Mutating a minibinder against N-acetylglucosaminylphosphatidylinositol deacetylase

The starting design is a 65-residue minibinder that threads a strand through the sheet of its target, N-acetylglucosaminylphosphatidylinositol deacetylase. All structures here are models, and computation alone decides whether a mutation strengthens binding, weakens it or leaves it unchanged.

Target sequence: MPGSILVTVFAGIPPCGTPAPSWDQSAGFVTADEAVRARREEDRHAVSILGAQAVWLDFLDDQYNVSCTADAIAARLVAVLETYSDVGVVAPFGLSHSDHILVHDAALKLFQREKDQRPWFFYEEALYRRDIHRVAERRSNWHAQGLLARRVNLLDVSAGAEAKAMATRAYTSQIALFKAELLSDLHAPESYWQLQCETAPLPTYSMTGDRVESLV

Starting design: MDDDDDDDDSRRRIRSLDEVIVISALASLSPLSALSFFRRGVRYIVDDDDDDDDDDDANLNLLLR

Computed backbone of the complex, before any changes:
Amino acid sequence: MPGSILVTVFAGIPPCGTPAPSWDQSAGFVTADEAVRARREEDRHAVSILGAQAVWLDFLDDQYNVSCTADAIAARLVAVLETYSDVGVVAPFGLSHSDHILVHDAALKLFQREKDQRPWFFYEEALYRRDIHRVAERRSNWHAQGLLARRVNLLDVSAGAEAKAMATRAYTSQIALFKAELLSDLHAPESYWQLQCETAPLPTYSMTGDRVESLV
Amino acid sequence: MDDDDDDDDSRRRIRSLDEVIVISALASLSPLSALSFFRRGVRYIVDDDDDDDDDDDANLNLLLR
């Protein structure tokens, strides 16, 4: 197995010579295509430090003013999922930023089709998760759709924290733009969730009796 | 519940996962945590209680920051 992968949806390279919008200019880039190529290389480096692979889809970042739909993103993600059997999926909450929301919405469509075929998890995106109202709003939105979020408690987390610290430094163009207070969120504890479809009110026996009469 | 039954173990609740696909919107720091924790075979427990259980403070700490 080639190991775990990081799939980035909005990694498309704008046409050569496209003037950099303000965010790209703040990072020191003259053209948008130059900025995206640099961000892809930072991503490749970070993922390589983690011993994983980067996969880049060609959807254009919202700052480049090209619209797309959750259905289009979902169709491309299906192609990726079909390439990798027996792997779990870790999808974003979709907090605040429209590109994050679209990716969550696409992933949720796939989750509802595939939840019995592989394990799915949802993560609160670092930096964006500081907005506790958006985190709560996402959980309420899931509940309104009949989805119960169940917390996931990871074991053996120290190695992951060390790996994250090493890999984070590869994103030099982004780190240079962030305030120190915002960057401190990268060290905050992690939160991961699984979604379970709620059914009509459950029988009282299943609630009280995880009865284990069928242990074998 | 049988108090004399000692052959049940917590392994039924502990699960493992070897590899993942982490999905991210942008090439950025945001997904790196998930990749770092899940990429090398992770063991985990899924909480069976409702999501109002705050007694281990993990969610509260994330929400406050």
């Amino acid at each position: 197995m080639p190991g775990s992968i990081l799939v980035t949806v909005f990694a498309g390279i704008p046409p050569c010579g496209t003037p950099a919008p303000s965010w790209d200019q703040s990072a020191g880039f003259v053209t948008a295509d130059e900025a995206v190529r640099a961000r892809r290389e930072e991503d490749r480096h970070a993922v390589s430090i983690l011993g994983a692979q980067a996969v880049w889809l060609d959807f254009l970042d919202d700052q480049y003013n090209v619209s797309c739909t959750a259905d289009a993103i979902a169709a491309r993600l299906v192609a990726v999922l079909e390439t990798y059997s027996d792997v779990g999926v870790v999808a974003p909450f979709g907090l605040s930023h429209s590109d994050h929301i679209l990716v969550h919405d696409a992933a949720l469509k796939l989750f509802q089709r595939e939840k019995d075929q592989r394990p799915w998890f949802f993560y609160e995106e670092a930096l964006y998760r500081r907005d506790i109202h958006r985190v709560a709003e996402r959980r309420s939105n899931w509940h309104a759709q009949g989805l119960l979020a169940r917390r996931v408690n990871l074991l053996d987390v120290s190695a992951g924290a060390e790996a994250k610290a090493m890999a984070t430094r590869a994103y030099t163009s982004q780190i240079a733009l962030f305030k120190a207070e915002l960057l401190s969120d990268l060290h905050a504890p992690e939160s991961y969730w699984q979604l379970q479809c709620e059914t009509a009110p459950l029988p009282t026996y299943s609630m009280t009796g995880d009865r284990v009469e069928s242990l074998v | 519940m049988d108090d004399d039954d000692d052959d049940d173990d917590s392994r039924r609740r502990i699960r493992s996962l070897d590899e993942v696909i982490v999905i991210s919107a942008l090439a950025s720091l945001s997904p790196l945590s998930a990749l770092s924790f899940f990429r090398r075979g992770v063991r985990y427990i899924v909480d069976d209680d409702d999501d109002d259980d705050d007694d281990d403070d993990a969610n509260l700490n994330l929400l406050l920051r």

Binder residues 20–24 form the central strand, hydrogen bonding to target I5, V7 and V9 on one side and G88 and V90 on the other. A loop leads into a short helix, residues 31–37, which lies against target Y123, K164 and Y171. Binder residues 43–47 then run alongside target R150–L155. Mutations always refer to the binder, and each variant is built on and compared with the current lead, the best design so far.

The first variant is D18P, in the loop before the central strand, where the aspartate only grazes target S4. It is expected to enhance affinity and becomes the current lead. The proline rests against target P119. A small nonpolar contact and a stiffer approach to the strand may both help, apparently outweighing a few contacts lost elsewhere.

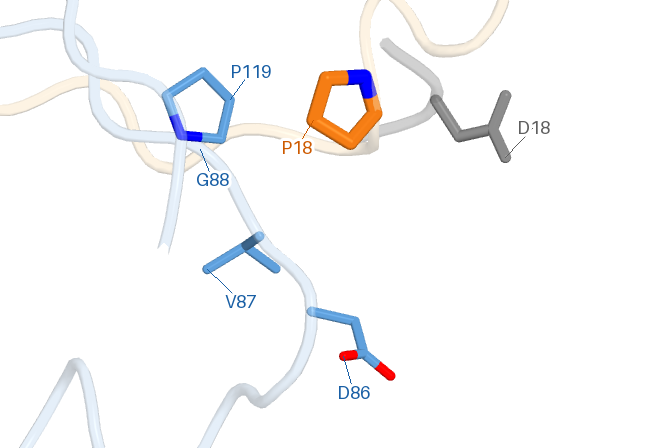
D18P near target D86, V87, G88 and P119, with the old side chain gray, the new one orange and target residues blue. Only one of the repeated predictions is pictured each time, with dashes for its possible hydrogen bonds; the discussion ignores those that don't recur across predictions.

Next come E19R and I21L together. E19 touches target G3, while I21, on the central strand, sits among target I5, V7, L81, Y84 and V87. The pair is expected to reduce affinity and is dropped. The leucine keeps the same neighbors, and the arginine gains a salt bridge to target D86, but binder P18 loses its contact with target P119. That loss may matter, though the contacts do not clearly explain the result.

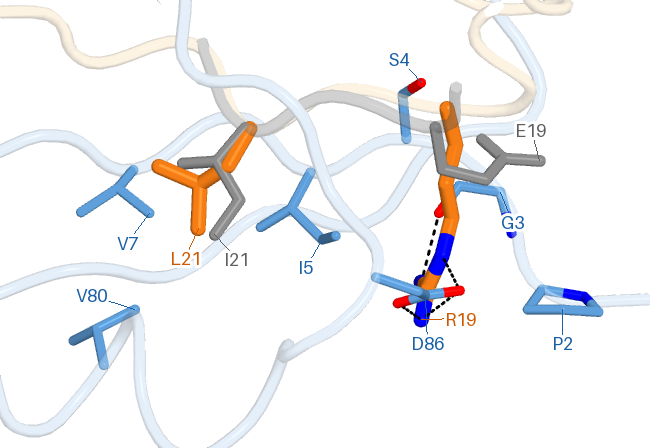
I21L and E19R with target P2, G3, S4, I5, V7, V80 and D86.

R39H changes a loop residue just past the helix that has no stable target contact in the current lead. Reduced affinity is predicted, so the arginine stays. The histidine lies against target A159 and G160, while binder L17 loses target F121 and binder A27 loses target D43 and Q174. The new contact may come at the price of a poorer fit elsewhere.

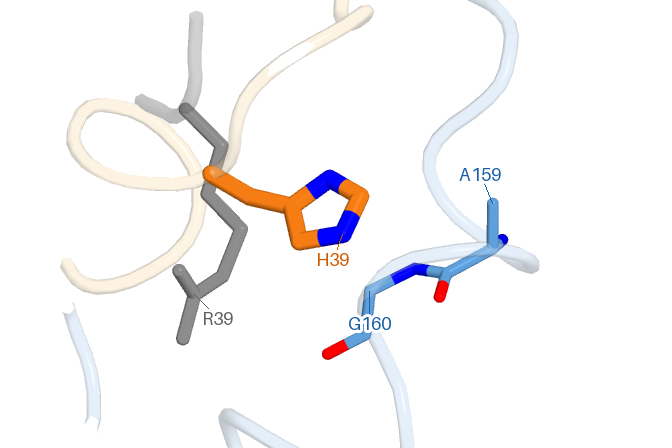
R39H near target A159 and G160, with the old binder laid onto the new pose.

The next variant combines L26H and D57F. L26, in the loop after the central strand, brushes several target residues, including H97, D99 and H100; D57, in the tail, has no lasting contact. This combination is expected to enhance affinity, and both mutations are carried forward. H26 leans on target H97 and hydrogen bonds to D99 and H100, while F57 stays unengaged. A polar ring plausibly suits this polar pocket better than leucine, although neither mutation is tested alone.

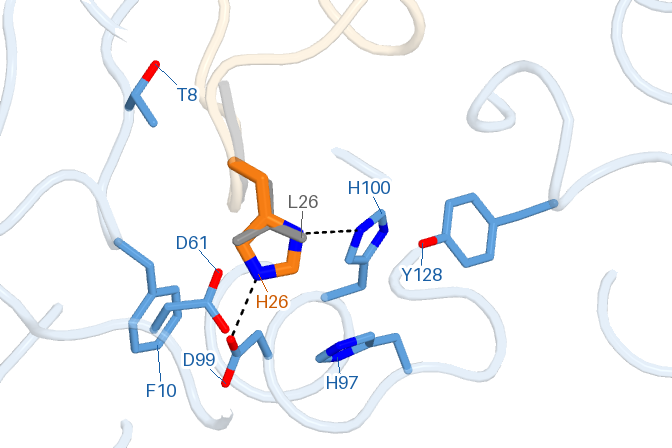
L26H among target T8, F10, D61, H97, D99, H100 and Y128.

G41A and N59E follow. G41 begins the strand after the helix and just skims target D156, and N59 is a free tail residue. The variant is expected to reduce affinity sharply and is discarded. Neither new side chain holds on to the target, but the pose shifts, and binder V22 and A34 both lose target Y123. Glycine may allow a backbone shape that alanine resists, though the tail mutation cannot be excluded.

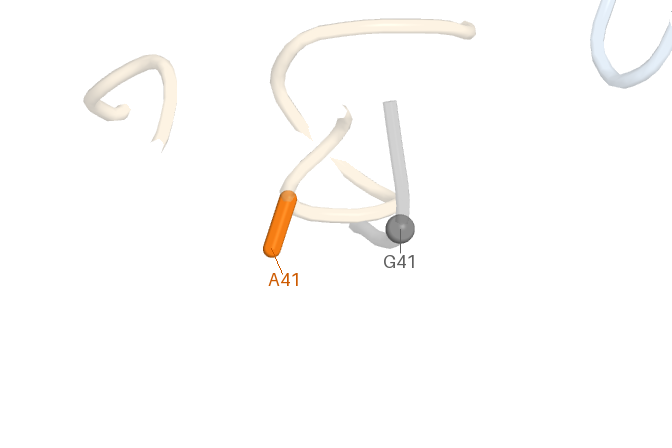
G41A, with no target residue close enough to be drawn.

I23L and S24L both alter the central strand. I23 contacts target L77 and V89, and S24 pairs through its backbone with target V7 and V9. The prediction is reduced affinity, and the current lead stands. The strand pairing survives, with L23 adding target V7 and A91 and L24 reaching L6. However, binder V22 loses target Y123, and binder H26 loses its hydrogen bond to target H100. The added bulk may nudge neighboring residues out of place.

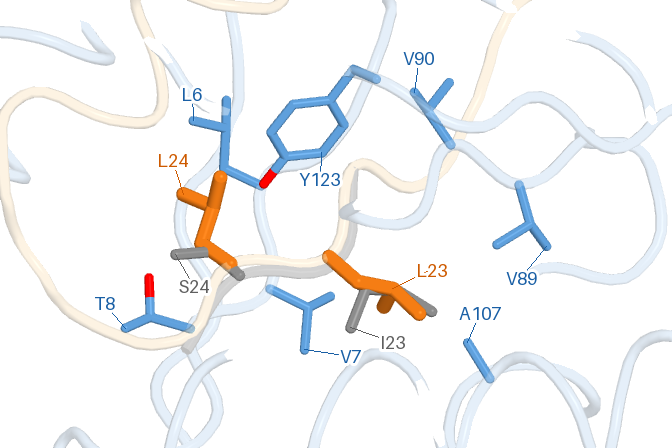
I23L and S24L with target L6, V7, T8, V89, V90 and Y123.

S24L is then paired with A25L. Next to the strand pairing made by S24, A25 bonds to the backbone of target F10 and fits against D99 and H100. A large reduction in affinity is expected, and neither mutation is kept. The binder adopts a different pose, with the strand slipped by two residues: L24 takes the former partners of V22, and L25 those of I23. Two more leucines probably offer a competing hydrophobic register, and leucine is likely a poor match for the polar site around A25.

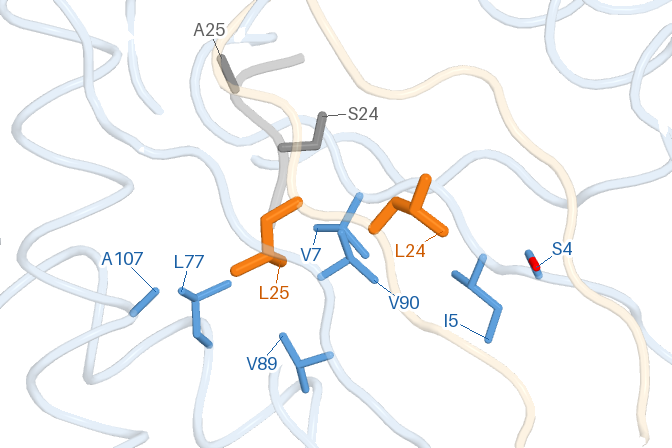
A25L and S24L near target I5, V7, L77, V89 and V90, with the old binder laid onto the new pose.

R15Y and L29V are tried together. R15 makes no consistent target contact. L29, in the loop before the helix, touches target L127, T168, Y171, F178 and L186, and its backbone bonds to Q174. The pair is expected to enhance affinity and joins the current lead. Y15 finds no partner, and V29 keeps the hydrophobic neighbors while giving up T168 and Q174. Binder I23 also gains target P92. A smaller side chain may settle more easily here, but the credit cannot be divided between the mutations.

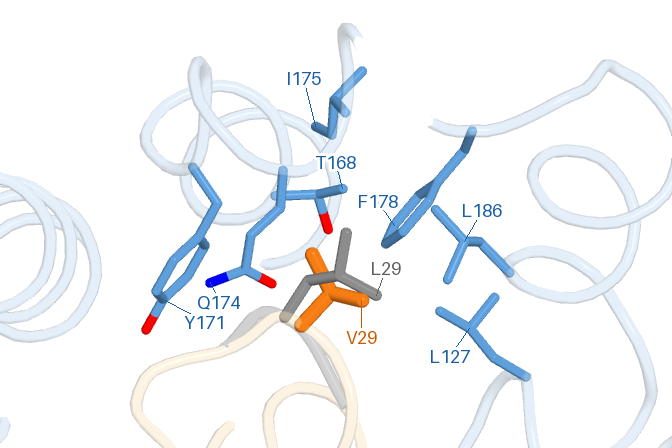
L29V among target L127, T168, Y171, Q174, I175, F178 and L186.

I21L returns on its own, with the isoleucine now touching target I5, V7, Y84 and V87. Predicted affinity is essentially unchanged, and I21 is retained. Leucine trades target Y84 for L81 and preserves the backbone bonds, so the pocket seems to accept either isomer. This points toward E19R in the earlier pair, although the current lead has changed since then.

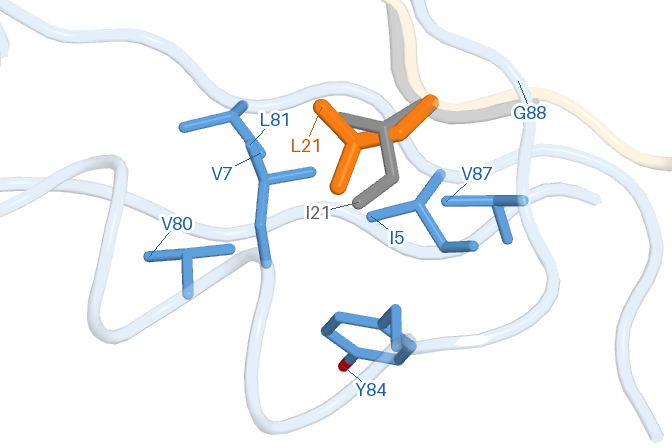
I21L with target I5, V7, V80, L81, Y84, V87 and G88.

R11G and L62A trim two loop residues near opposite ends of the binder, neither in regular contact with the target. The variant is expected to preserve affinity and is not adopted. The smaller residues are just as detached, which probably accounts for the indifference.

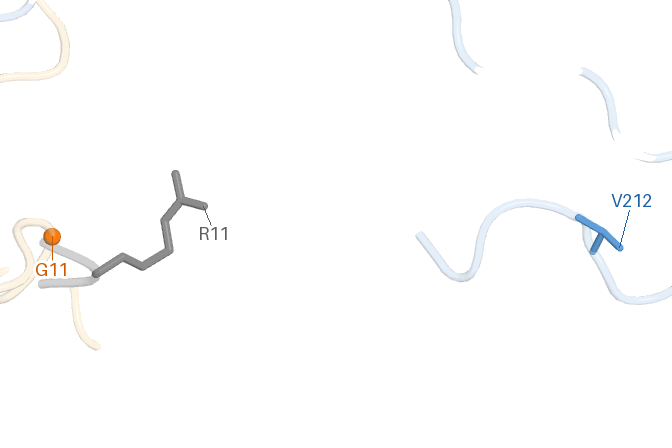
R11G near target V212.

The next pair is F38L and I45R. F38, just after the helix, nestles among target V90, F121, L154 and Y192, while I45 lies on target N153 and L155. Affinity is expected to fall steeply, so both are set aside. L38 leaves the phenylalanine's pocket for target S4, L50 and A52, and R45 keeps only the backbone pairing with N153. Vacating a hydrophobic, partly aromatic pocket is a likely cost, though this variant cannot separate the two mutations.

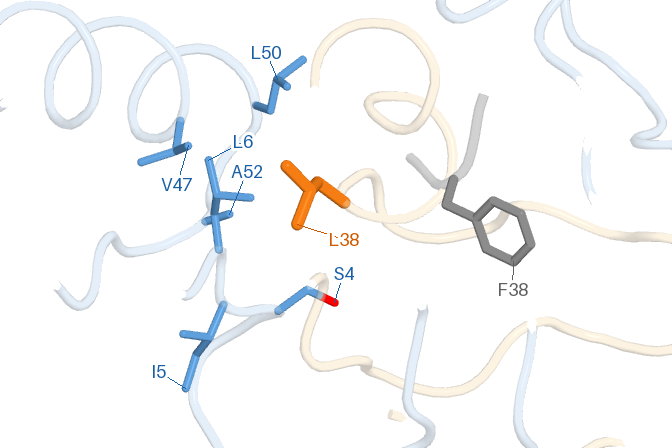
F38L near target S4, L6, V47, L50 and A52, with the old binder laid onto the new pose.

S36A and D47L each remove a polar group. S36, in the helix, touches target K164; D47 makes backbone bonds to target R150 and R151 and a side-chain hydrogen bond to N153. Little change in affinity is predicted, and the current lead remains. A36 makes only glancing contacts, and L47 loses the N153 bond but keeps the backbone bonds, which may be what counts at this position.

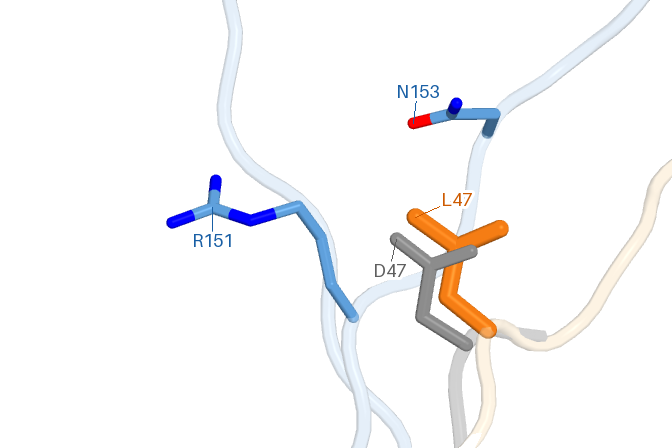
D47L beside target R151 and N153.

I45R is now tested alone, again replacing the isoleucine that lies across target N153 and L155. It is expected to leave affinity about the same and is not taken up. As before, only the backbone pairing with N153 persists. The isoleucine's packing therefore seems dispensable, making F38L the probable source of the earlier steep drop.

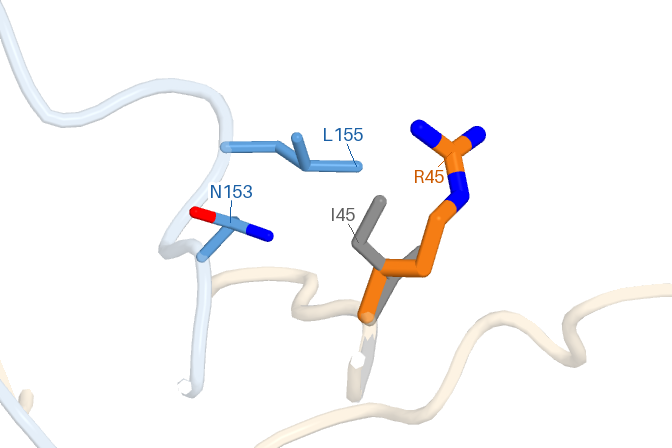
I45R beside target N153 and L155.

M1V changes the binder's first residue, which has no settled contact with the target. Expected affinity holds level, and the methionine stays. Valine also remains free, consistent with a terminus outside the interface.

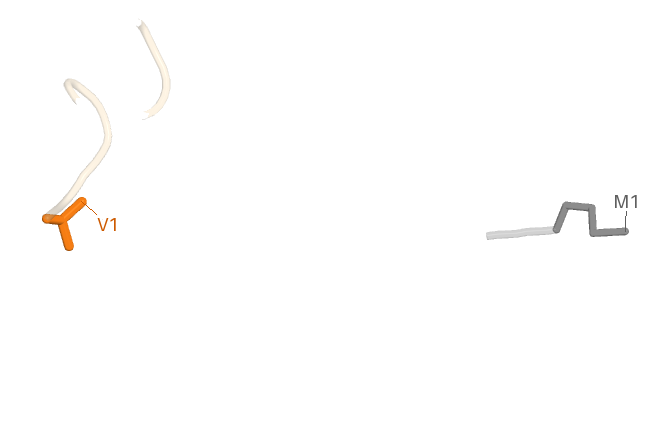
M1V, with the old binder laid onto the new pose and no target residue close enough to be drawn.

Y44F is combined with D47L. Y44, on the strand after the helix, contacts target F121, V152 and L154, and D47 bonds to target R150, R151 and N153. The variant is expected to reduce affinity greatly and is rejected. F44 keeps the same three neighbors, while L47 retains the R151 backbone pairing but loses the other hydrogen bonds. Since D47L was tolerated alongside S36A, suspicion falls on the missing tyrosine hydroxyl or on the combination. The contacts reveal no role for that hydroxyl.

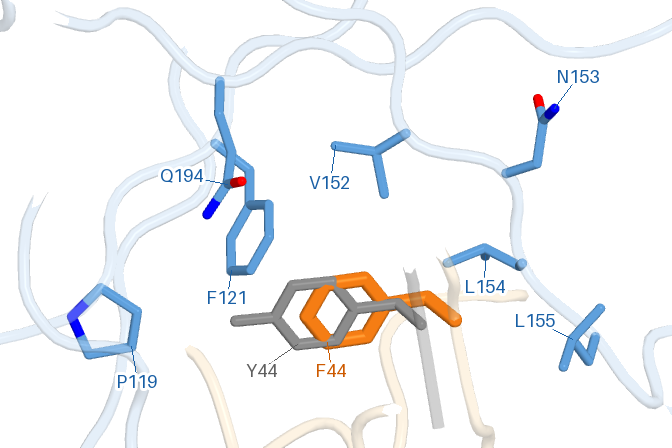
Y44F with target P119, F121, V152, N153, L154, L155 and Q194.

The best design overall carries R15Y, D18P, L26H, L29V and D57F. It is expected to have much higher affinity than the start, and its interface is modelled with confidence.

Final design: MDDDDDDDDSRRRIYSLPEVIVISAHASVSPLSALSFFRRGVRYIVDDDDDDDDDDFANLNLLLR

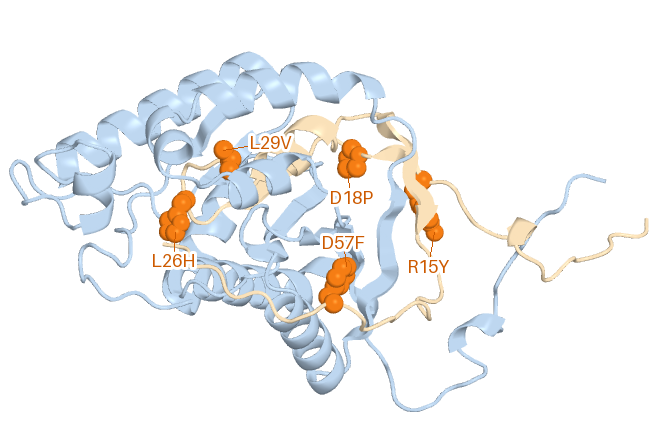
The final complex, with the target pale blue, the binder pale orange and the side chains that differ from the start as orange spheres.

The predictions favor a binder that completes the target's sheet in one register, with branched hydrophobic residues at 20–23, either isoleucine or leucine at 21, and small residues at 24 and 25. Proline at 18 suits target P119. The best design also puts a hydrogen-bonding histidine at 26, facing target D99 and H100, and a compact valine at 29 against target Y171 and F178, though each arrived with a second mutation.

Farther along, the models favor keeping the helix against target Y123 and K164, the aromatic binder residues F38 and Y44 against target F121 and L154, and the backbone pairing with target R151–L155. Side chains at binder 36, 45 and 47 appear more forgiving, as do the free positions 1, 11 and 62. The predictions argue against bulky residues at 24 and 25, leucine at 38 and histidine at 39 and, less certainly, against arginine at 19 or replacing G41 or Y44.